# Side-chain replacements in a minibinder against a Pirellulaceae target

How does a small binder grip a surface where acidic side chains surround exposed aromatic rings? It has to cover the nonpolar patches without stranding carboxylates or backbone groups away from water. That is the problem posed by this site on a regulator of ribonuclease activity B domain-containing protein from Pirellulaceae.

Target sequence: MFDPEAKAVTAQALKQIEADGSDLSKPIEMDFFVAVPSQEAGDQVADEARKIGFETSVEQDEESGEWTCYCTKTILATVDAVFDIEESLDDLADPFGGYSDGFGTFGNKDED

Starting 94-residue binder: SKKKKSGGRLRVRVFLPKDVNIVVVEFKNKEPPKWYYKAINVDKEGFVDVRVPLRDDLEDVELKDLRVFLVDKNGKKTEVDKDEVKRKIKKKKR

Folding the sequences together gives this model.
Amino acid sequence: MFDPEAKAVTAQALKQIEADGSDLSKPIEMDFFVAVPSQEAGDQVADEARKIGFETSVEQDEESGEWTCYCTKTILATVDAVFDIEESLDDLADPFGGYSDGFGTFGNKDED
Amino acid sequence: SKKKKSGGRLRVRVFLPKDVNIVVVEFKNKEPPKWYYKAINVDKEGFVDVRVPLRDDLEDVELKDLRVFLVDKNGKKTEVDKDEVKRKIKKKKR
Repeated sequence: MFDPEAKAVTAQALKQIEADGSDLSKPIEMDFFVAVPSQEAGDQVADEARKIGFETSVEQDEESGEWTCYCTKTILATVDAVFDIEESLDDLADPFGGYSDGFGTFGNKDED
Repeated sequence: SKKKKSGGRLRVRVFLPKDVNIVVVEFKNKEPPKWYYKAINVDKEGFVDVRVPLRDDLEDVELKDLRVFLVDKNGKKTEVDKDEVKRKIKKKKR
């Protein structure tokens, strides 16, 4: 479950991305990670995430056996937007036994 | 892109001391030649594995291309010594 301290942590991660040269006033392609218990659960999360605008893929870590649904979308990466997406994906995944497990991005430092 | 990433995963293993809330992993891919940033929320001590997608087919990762930061409950960011970061590239078989 998300709490207010997690939002401050999201802000710090975005601050590092900006400090490294990304322009957060412009859209950034963001990957959001959803941990899922099975391929079937991952496919269900992927279907729901696509309905709200994400590109998705479901992959398994061969060594650990863990499944992840990758949800990718280009957004204006404000703290609120990132946190809200993580919370939305967590809620979306809950019926299938999944949960939001962080985010990643290349940023936009060297674009154009 | 026209298709999803196919280069595999970089697994980064790091030890989490007490009071760490976030792990940030930064890894420079060759194609595109950009740093990738991944942040995960953590609520435990001990070893954690962080998986980072690769967009190219690398056989090894040099430590200069990898940075790991721990963020504590006060927001203080500390870089993990490169000697303390264990990493392995997990490639998909053809």

Every structure and change in binding here is computed, and none is measured.

Residues belong to the binder unless labelled as the target's. Initially, Y37 in the third strand and A39 just beyond it make backbone hydrogen bonds to target T105 and F103, while Y36 lies against target D31 and G104 through F106. Several basic residues pair with the surrounding acids. Each candidate is built on the incumbent, the best design so far, and its replacements carry forward only if it takes that place.

## A39→P

When you put A39→P into the binder, predicted affinity rises sharply, and this candidate becomes the incumbent. The loop alanine contacts target F103 and hydrogen-bonds to its backbone. Proline, which has no amide hydrogen, loses that bond but rests against both target A13 and F103. The binder repositions, and R11 gains a salt bridge to target D61. Added nonpolar contact, a stiffer loop and the new pose may all contribute.

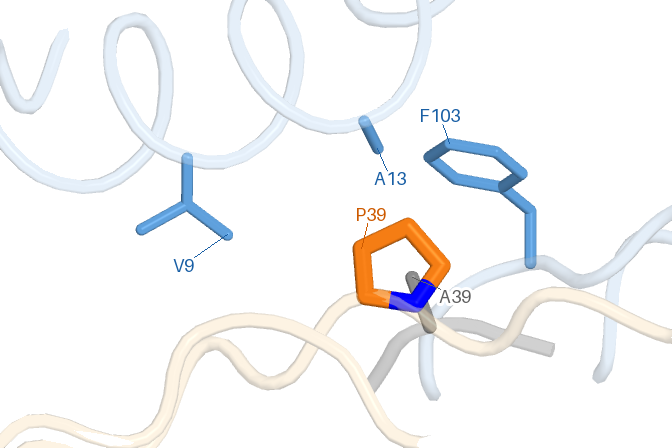
A39→P near target V9, A13 and F103, with the old side chain gray, the new one orange and target residues blue. Dashes in these pictures mark polar contacts in a single prediction; the discussion ignores those that don't recur across predictions.

## N41→W

Against the target, the N41→W form is predicted to perform worse than the incumbent. This loop asparagine only grazes target A6 and V9, whereas tryptophan sits against both. However, the binder moves, separating R9 from target E59 and breaking the bridge from R11 to target D61. The local gain probably costs more elsewhere.

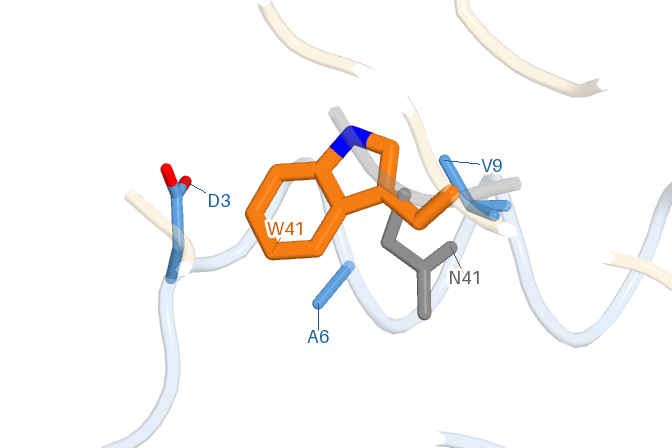
N41→W beside target D3, A6 and V9.

## N21→L

The modelled effect of N21→L on target engagement is negligible. In the second strand, asparagine touches target V9 and hydrogen-bonds to target Q12. Leucine cannot make that bond and instead lies along target Q12 and A13, apparently an even trade of polar for nonpolar contact.

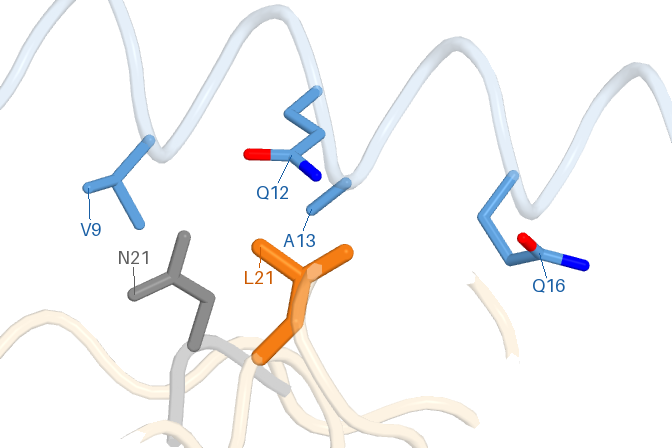
N21→L with target V9, Q12, A13 and Q16.

## D57→N

D57→N is expected to leave the binder as potent as the incumbent. Removing a negative charge can help against an acidic surface, but neither side chain at this loop position keeps a lasting contact with the target.

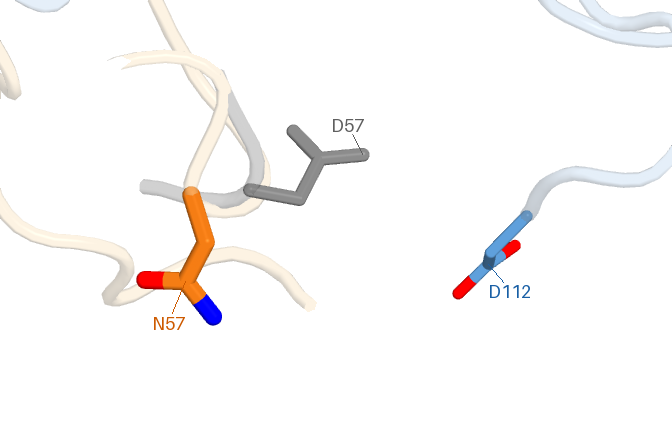
D57→N and target D112.

## Y36→F

With Y36→F in the third strand, predicted affinity holds. Losing the hydroxyl removes hydrogen bonds to target D31 and the backbone of target G104, while the ring stays against target G104, T105 and F106. Those bonds seem to add little net benefit, though a new bridge from K90 to target E59 may compensate.

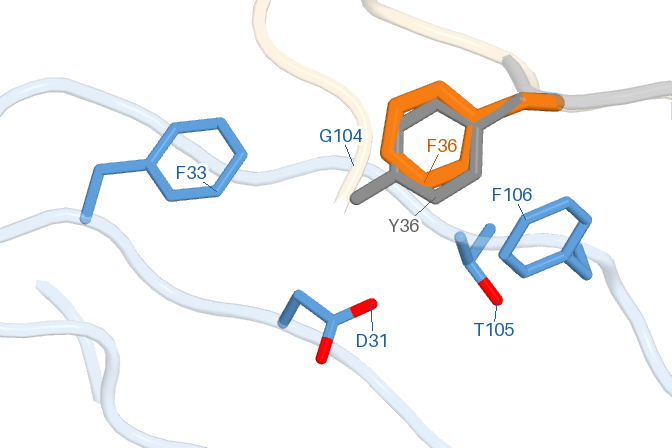
Y36→F among target D31, F33, G104, T105 and F106.

## Y37→M

The Y37→M form performs on a par with the incumbent in the prediction. Tyrosine contacts target Q16, I17 and F106 and hydrogen-bonds to target D20 and the backbone of target T105. Methionine instead meets target F33 in a shifted pose. New salt bridges from R9 and R13 to target D31 and E66 may offset the losses, so a tie need not mean an unchanged interface.

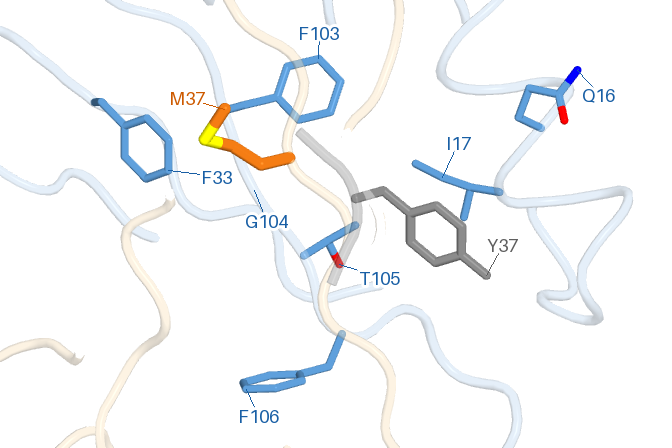
Y37→M near target Q16, I17, F33, T105 and F106.

## R51→K and K88→R

Together, R51→K and K88→R improve computed target engagement, and both are carried forward. In the fourth strand, R51 only brushes target F33, T68 and Y70, while lysine settles against the two rings. In the seventh, arginine keeps the bridge that K88 makes to target E63 and adds one to target D61, as its broad guanidinium group allows. Either replacement could be responsible.

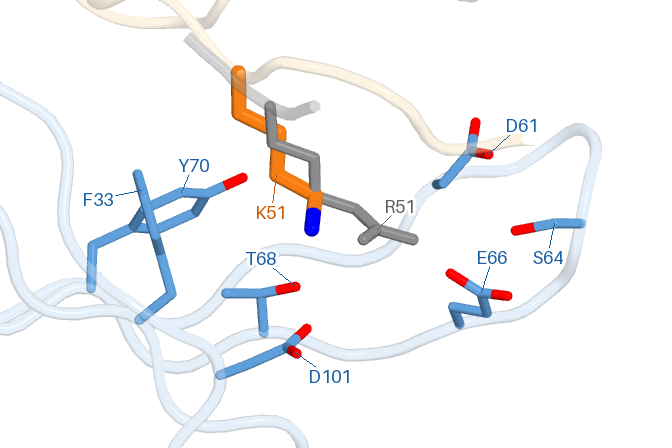
R51→K with target residues including F33, T68, Y70 and D101.

## K2→R

K2→R should leave potency where it is, according to the model. The charge is conserved, and neither residue in this N-terminal loop engages the target consistently.

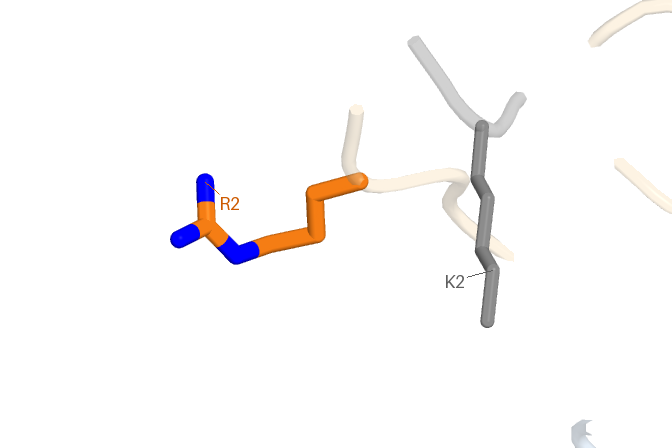
K2→R, with the old binder laid onto the new pose and no target residue close enough to draw.

## K38→A

When you put K38→A into the binder, predicted affinity stays level. The third-strand lysine leans on target F103, which alanine hardly reaches. Meanwhile K51 gains a bridge to target D101 and P53 meets target F33, possibly making up the difference.

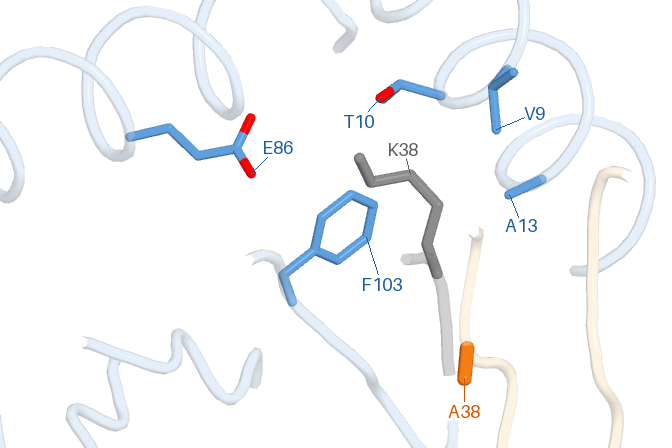
K38→A near target V9, T10, A13, E86 and F103.

## P32→Y and Y36→A

The candidate with P32→Y and Y36→A is predicted to match the incumbent. Y36 here covers target T105 and F106; alanine instead touches target I17 and pairs with the backbone of target T105. At loop position 32, where proline has no regular partner, tyrosine reaches target F106. One ring may be standing in for the other, so this does not show that Y36 is dispensable.

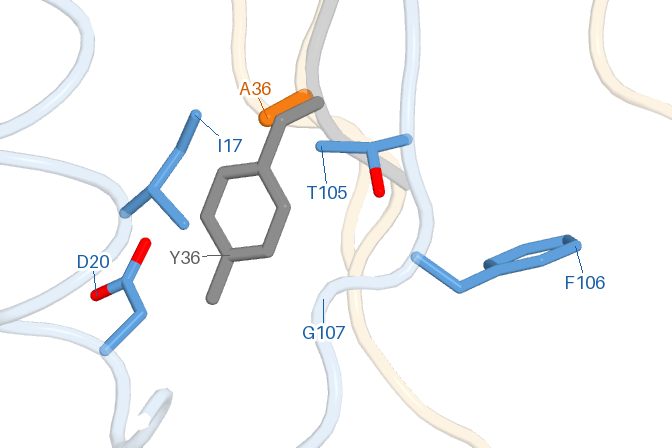
Y36→A with target I17, D20, T105, F106 and G107.

## N21→F and P39→Q

The combined effect of N21→F and P39→Q is reduced engagement in the model. Phenylalanine stays against target V9 and Q12 but loses the hydrogen bond to the latter. P39 only skims target V9 in this incumbent, whereas glutamine contacts target V9, A13 and F103 and bonds to that phenylalanine's backbone. These richer contacts do not explain the decline; lost loop rigidity is one possibility.

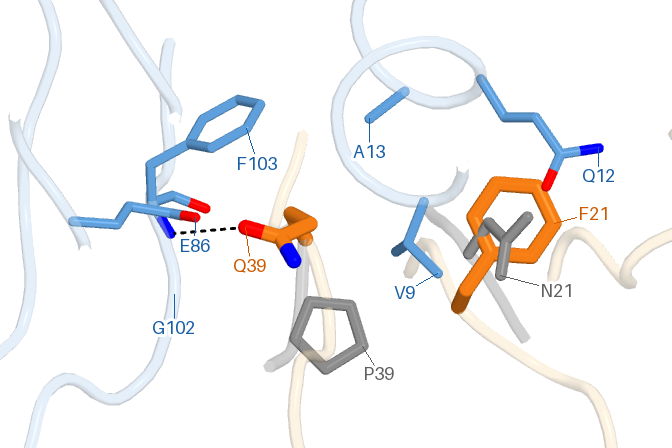
P39→Q and N21→F near target V9, Q12, A13 and F103.

## I40→N

I40→N is predicted to make the binder more potent, giving a new incumbent. The loop isoleucine has no stable target contact. Asparagine hydrogen-bonds to target S100, including its backbone, and lies against target D101 and G102, while N41 gains contact with target Y99. An amide, which both donates and accepts hydrogen bonds, plausibly suits this polar stretch of strand better than a hydrocarbon.

In this incumbent the third strand also sits about one residue out of its starting register. W35 occupies roughly the original place of Y36, Y36 that of Y37, and K38 now pairs with the backbone of target F103.

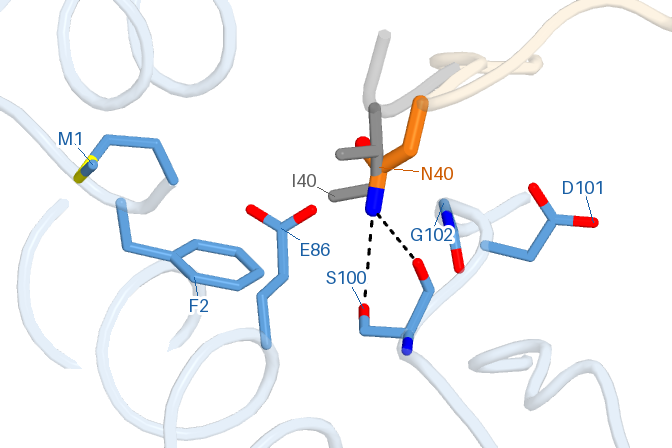
I40→N with target residues including S100, D101 and G102.

## Y36→F and N41→Y

Put Y36→F and N41→Y into the binder and predicted affinity holds. Phenylalanine loses the hydrogen bond to target D20 and some strand packing, but keeps its contacts with target Q16, I17 and D20 and its backbone bond to target T105. Y41, like asparagine, touches target Y99 and bonds to target D101, now through its own backbone. Enough of the interface apparently survives.

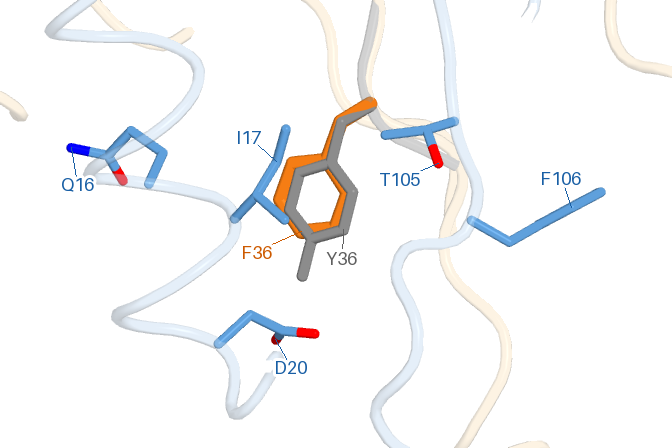
Y36→F beside target Q16, I17, D20, T105 and F106.

## D43→K and K86→I

The form carrying D43→K and K86→I is computed to perform worse than the incumbent. Loop residue D43 has no steady partner, and lysine there finds target E5. In the seventh strand, isoleucine gives up the bridge from K86 to target E63, and R9 also loses target S57 and E59. The new charge pair seems insufficient to repay these losses, though neither replacement is tested alone.

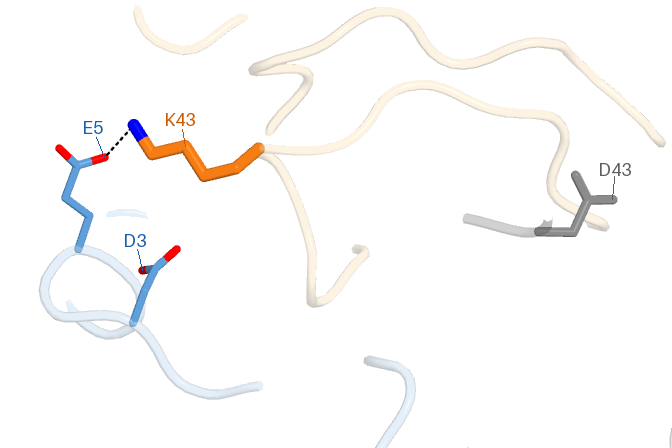
D43→K near target D3 and E5, with the old binder laid onto the new pose.

## W35→K and K38→R

Modelled engagement falls with W35→K and K38→R. Tryptophan spreads across target D31, G104, T105 and F106; lysine bridges to the aspartate and still touches the other three, but offers no broad ring. Arginine keeps the backbone bond to target F103 yet loses K38's contact with target A13 and its bridge to target E86. Either third-strand change could account for the drop.

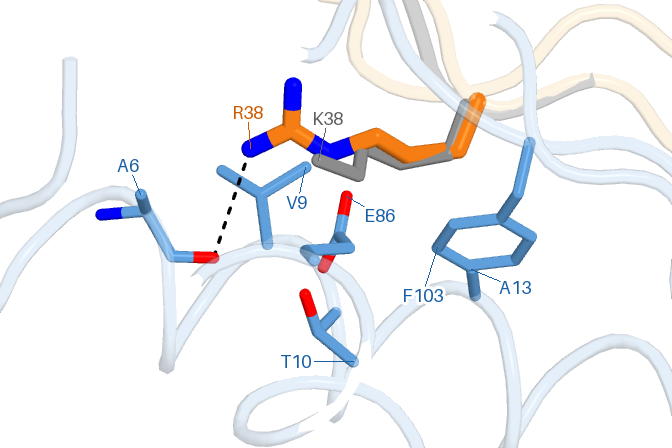
K38→R with target residues including V9, A13, E86 and F103.

## W35→E and N40→H

W35→E with N40→H is expected to render the binder less potent. Glutamate leaves the tryptophan's patch and pairs with target K109, but also approaches the like charge of target D20. Histidine loses the asparagine's hydrogen bonds to target S100 and merely grazes target V9. The pose shifts, probably because two attachment points are disturbed at once.

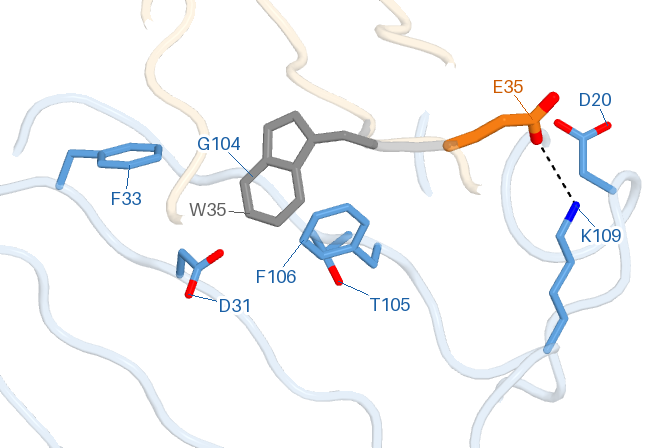
W35→E with target residues including D20, D31, F106 and K109.

## W35→P

When you put W35→P into the binder, predicted affinity falls. Of the tryptophan's partners, proline retains only target F106, and Y37 loses its bond to the backbone of target D101. This replacement isolates position 35 as important, although the cause could be lost aromatic surface, proline's poor fit within a strand, or both.

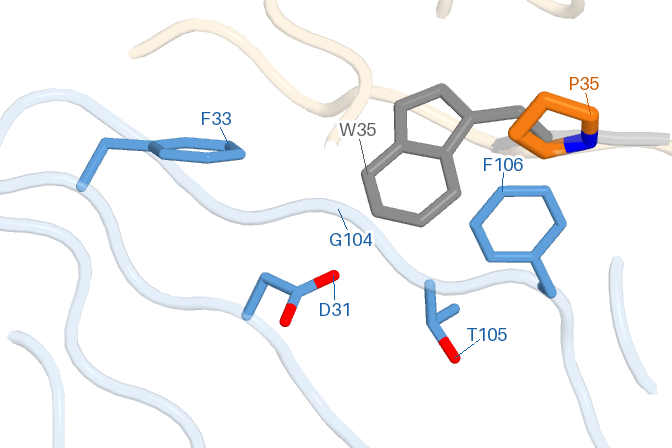
W35→P among target D31, F33, G104, T105 and F106.

## Y36→F alone, in the shifted register

The Y36→F form is predicted to perform on a par with the incumbent. As it does alongside N41→Y, phenylalanine gives up the hydrogen bond to target D20 while keeping the helix contacts and the backbone bond to target T105. The hydroxyl again appears optional, and the matching outcomes suggest that N41→Y is roughly neutral too.

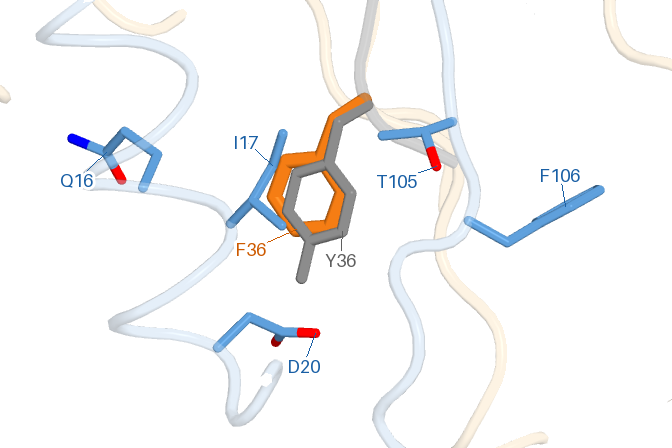
Y36→F with target Q16, I17, D20, T105 and F106.

## What this target wants from a binder

The best design carries A39→P, I40→N, R51→K and K88→R. It is predicted to bind far better than the start, and its interface is modelled with confidence.

Final sequence: SKKKKSGGRLRVRVFLPKDVNIVVVEFKNKEPPKWYYKPNNVDKEGFVDVKVPLRDDLEDVELKDLRVFLVDKNGKKTEVDKDEVKRRIKKKKR

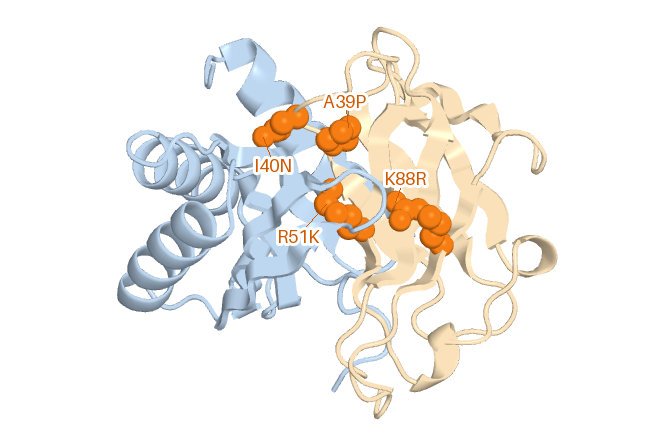
The whole final complex, with the target pale blue, the binder pale orange and side chains that differ from the start as orange spheres.

The predictions favor a binder strand that pairs with the backbone of target F103 and T105 and covers the neighbouring surface with rings. That means tryptophan at 35 and either tyrosine or phenylalanine at 36, with Y37 against target F33. K38 reaches target E86 in the final pose, though alanine is tolerated there in an earlier incumbent. In the following loop, proline at 39 and a small amide at 40 each bring a predicted gain on their own.

Around this core, the predictions favor basic side chains: K51 against target Y70, and R9, R11, K86, R88 and K90 facing the target's acidic stretch from E59 to E63. The support for K51 and R88 is joint. The replacements at positions 2 and 57, which lack lasting contacts, make little difference.

What the predictions disfavor is replacing W35, since every candidate that does so fares worse, and, less certainly, giving up P39, N40 or K86, each lost only in a paired change. Be wary also of local gains that disturb contacts elsewhere: tryptophan at 41 moves the binder and lowers predicted affinity, whereas tyrosine there is tolerated in a later pose.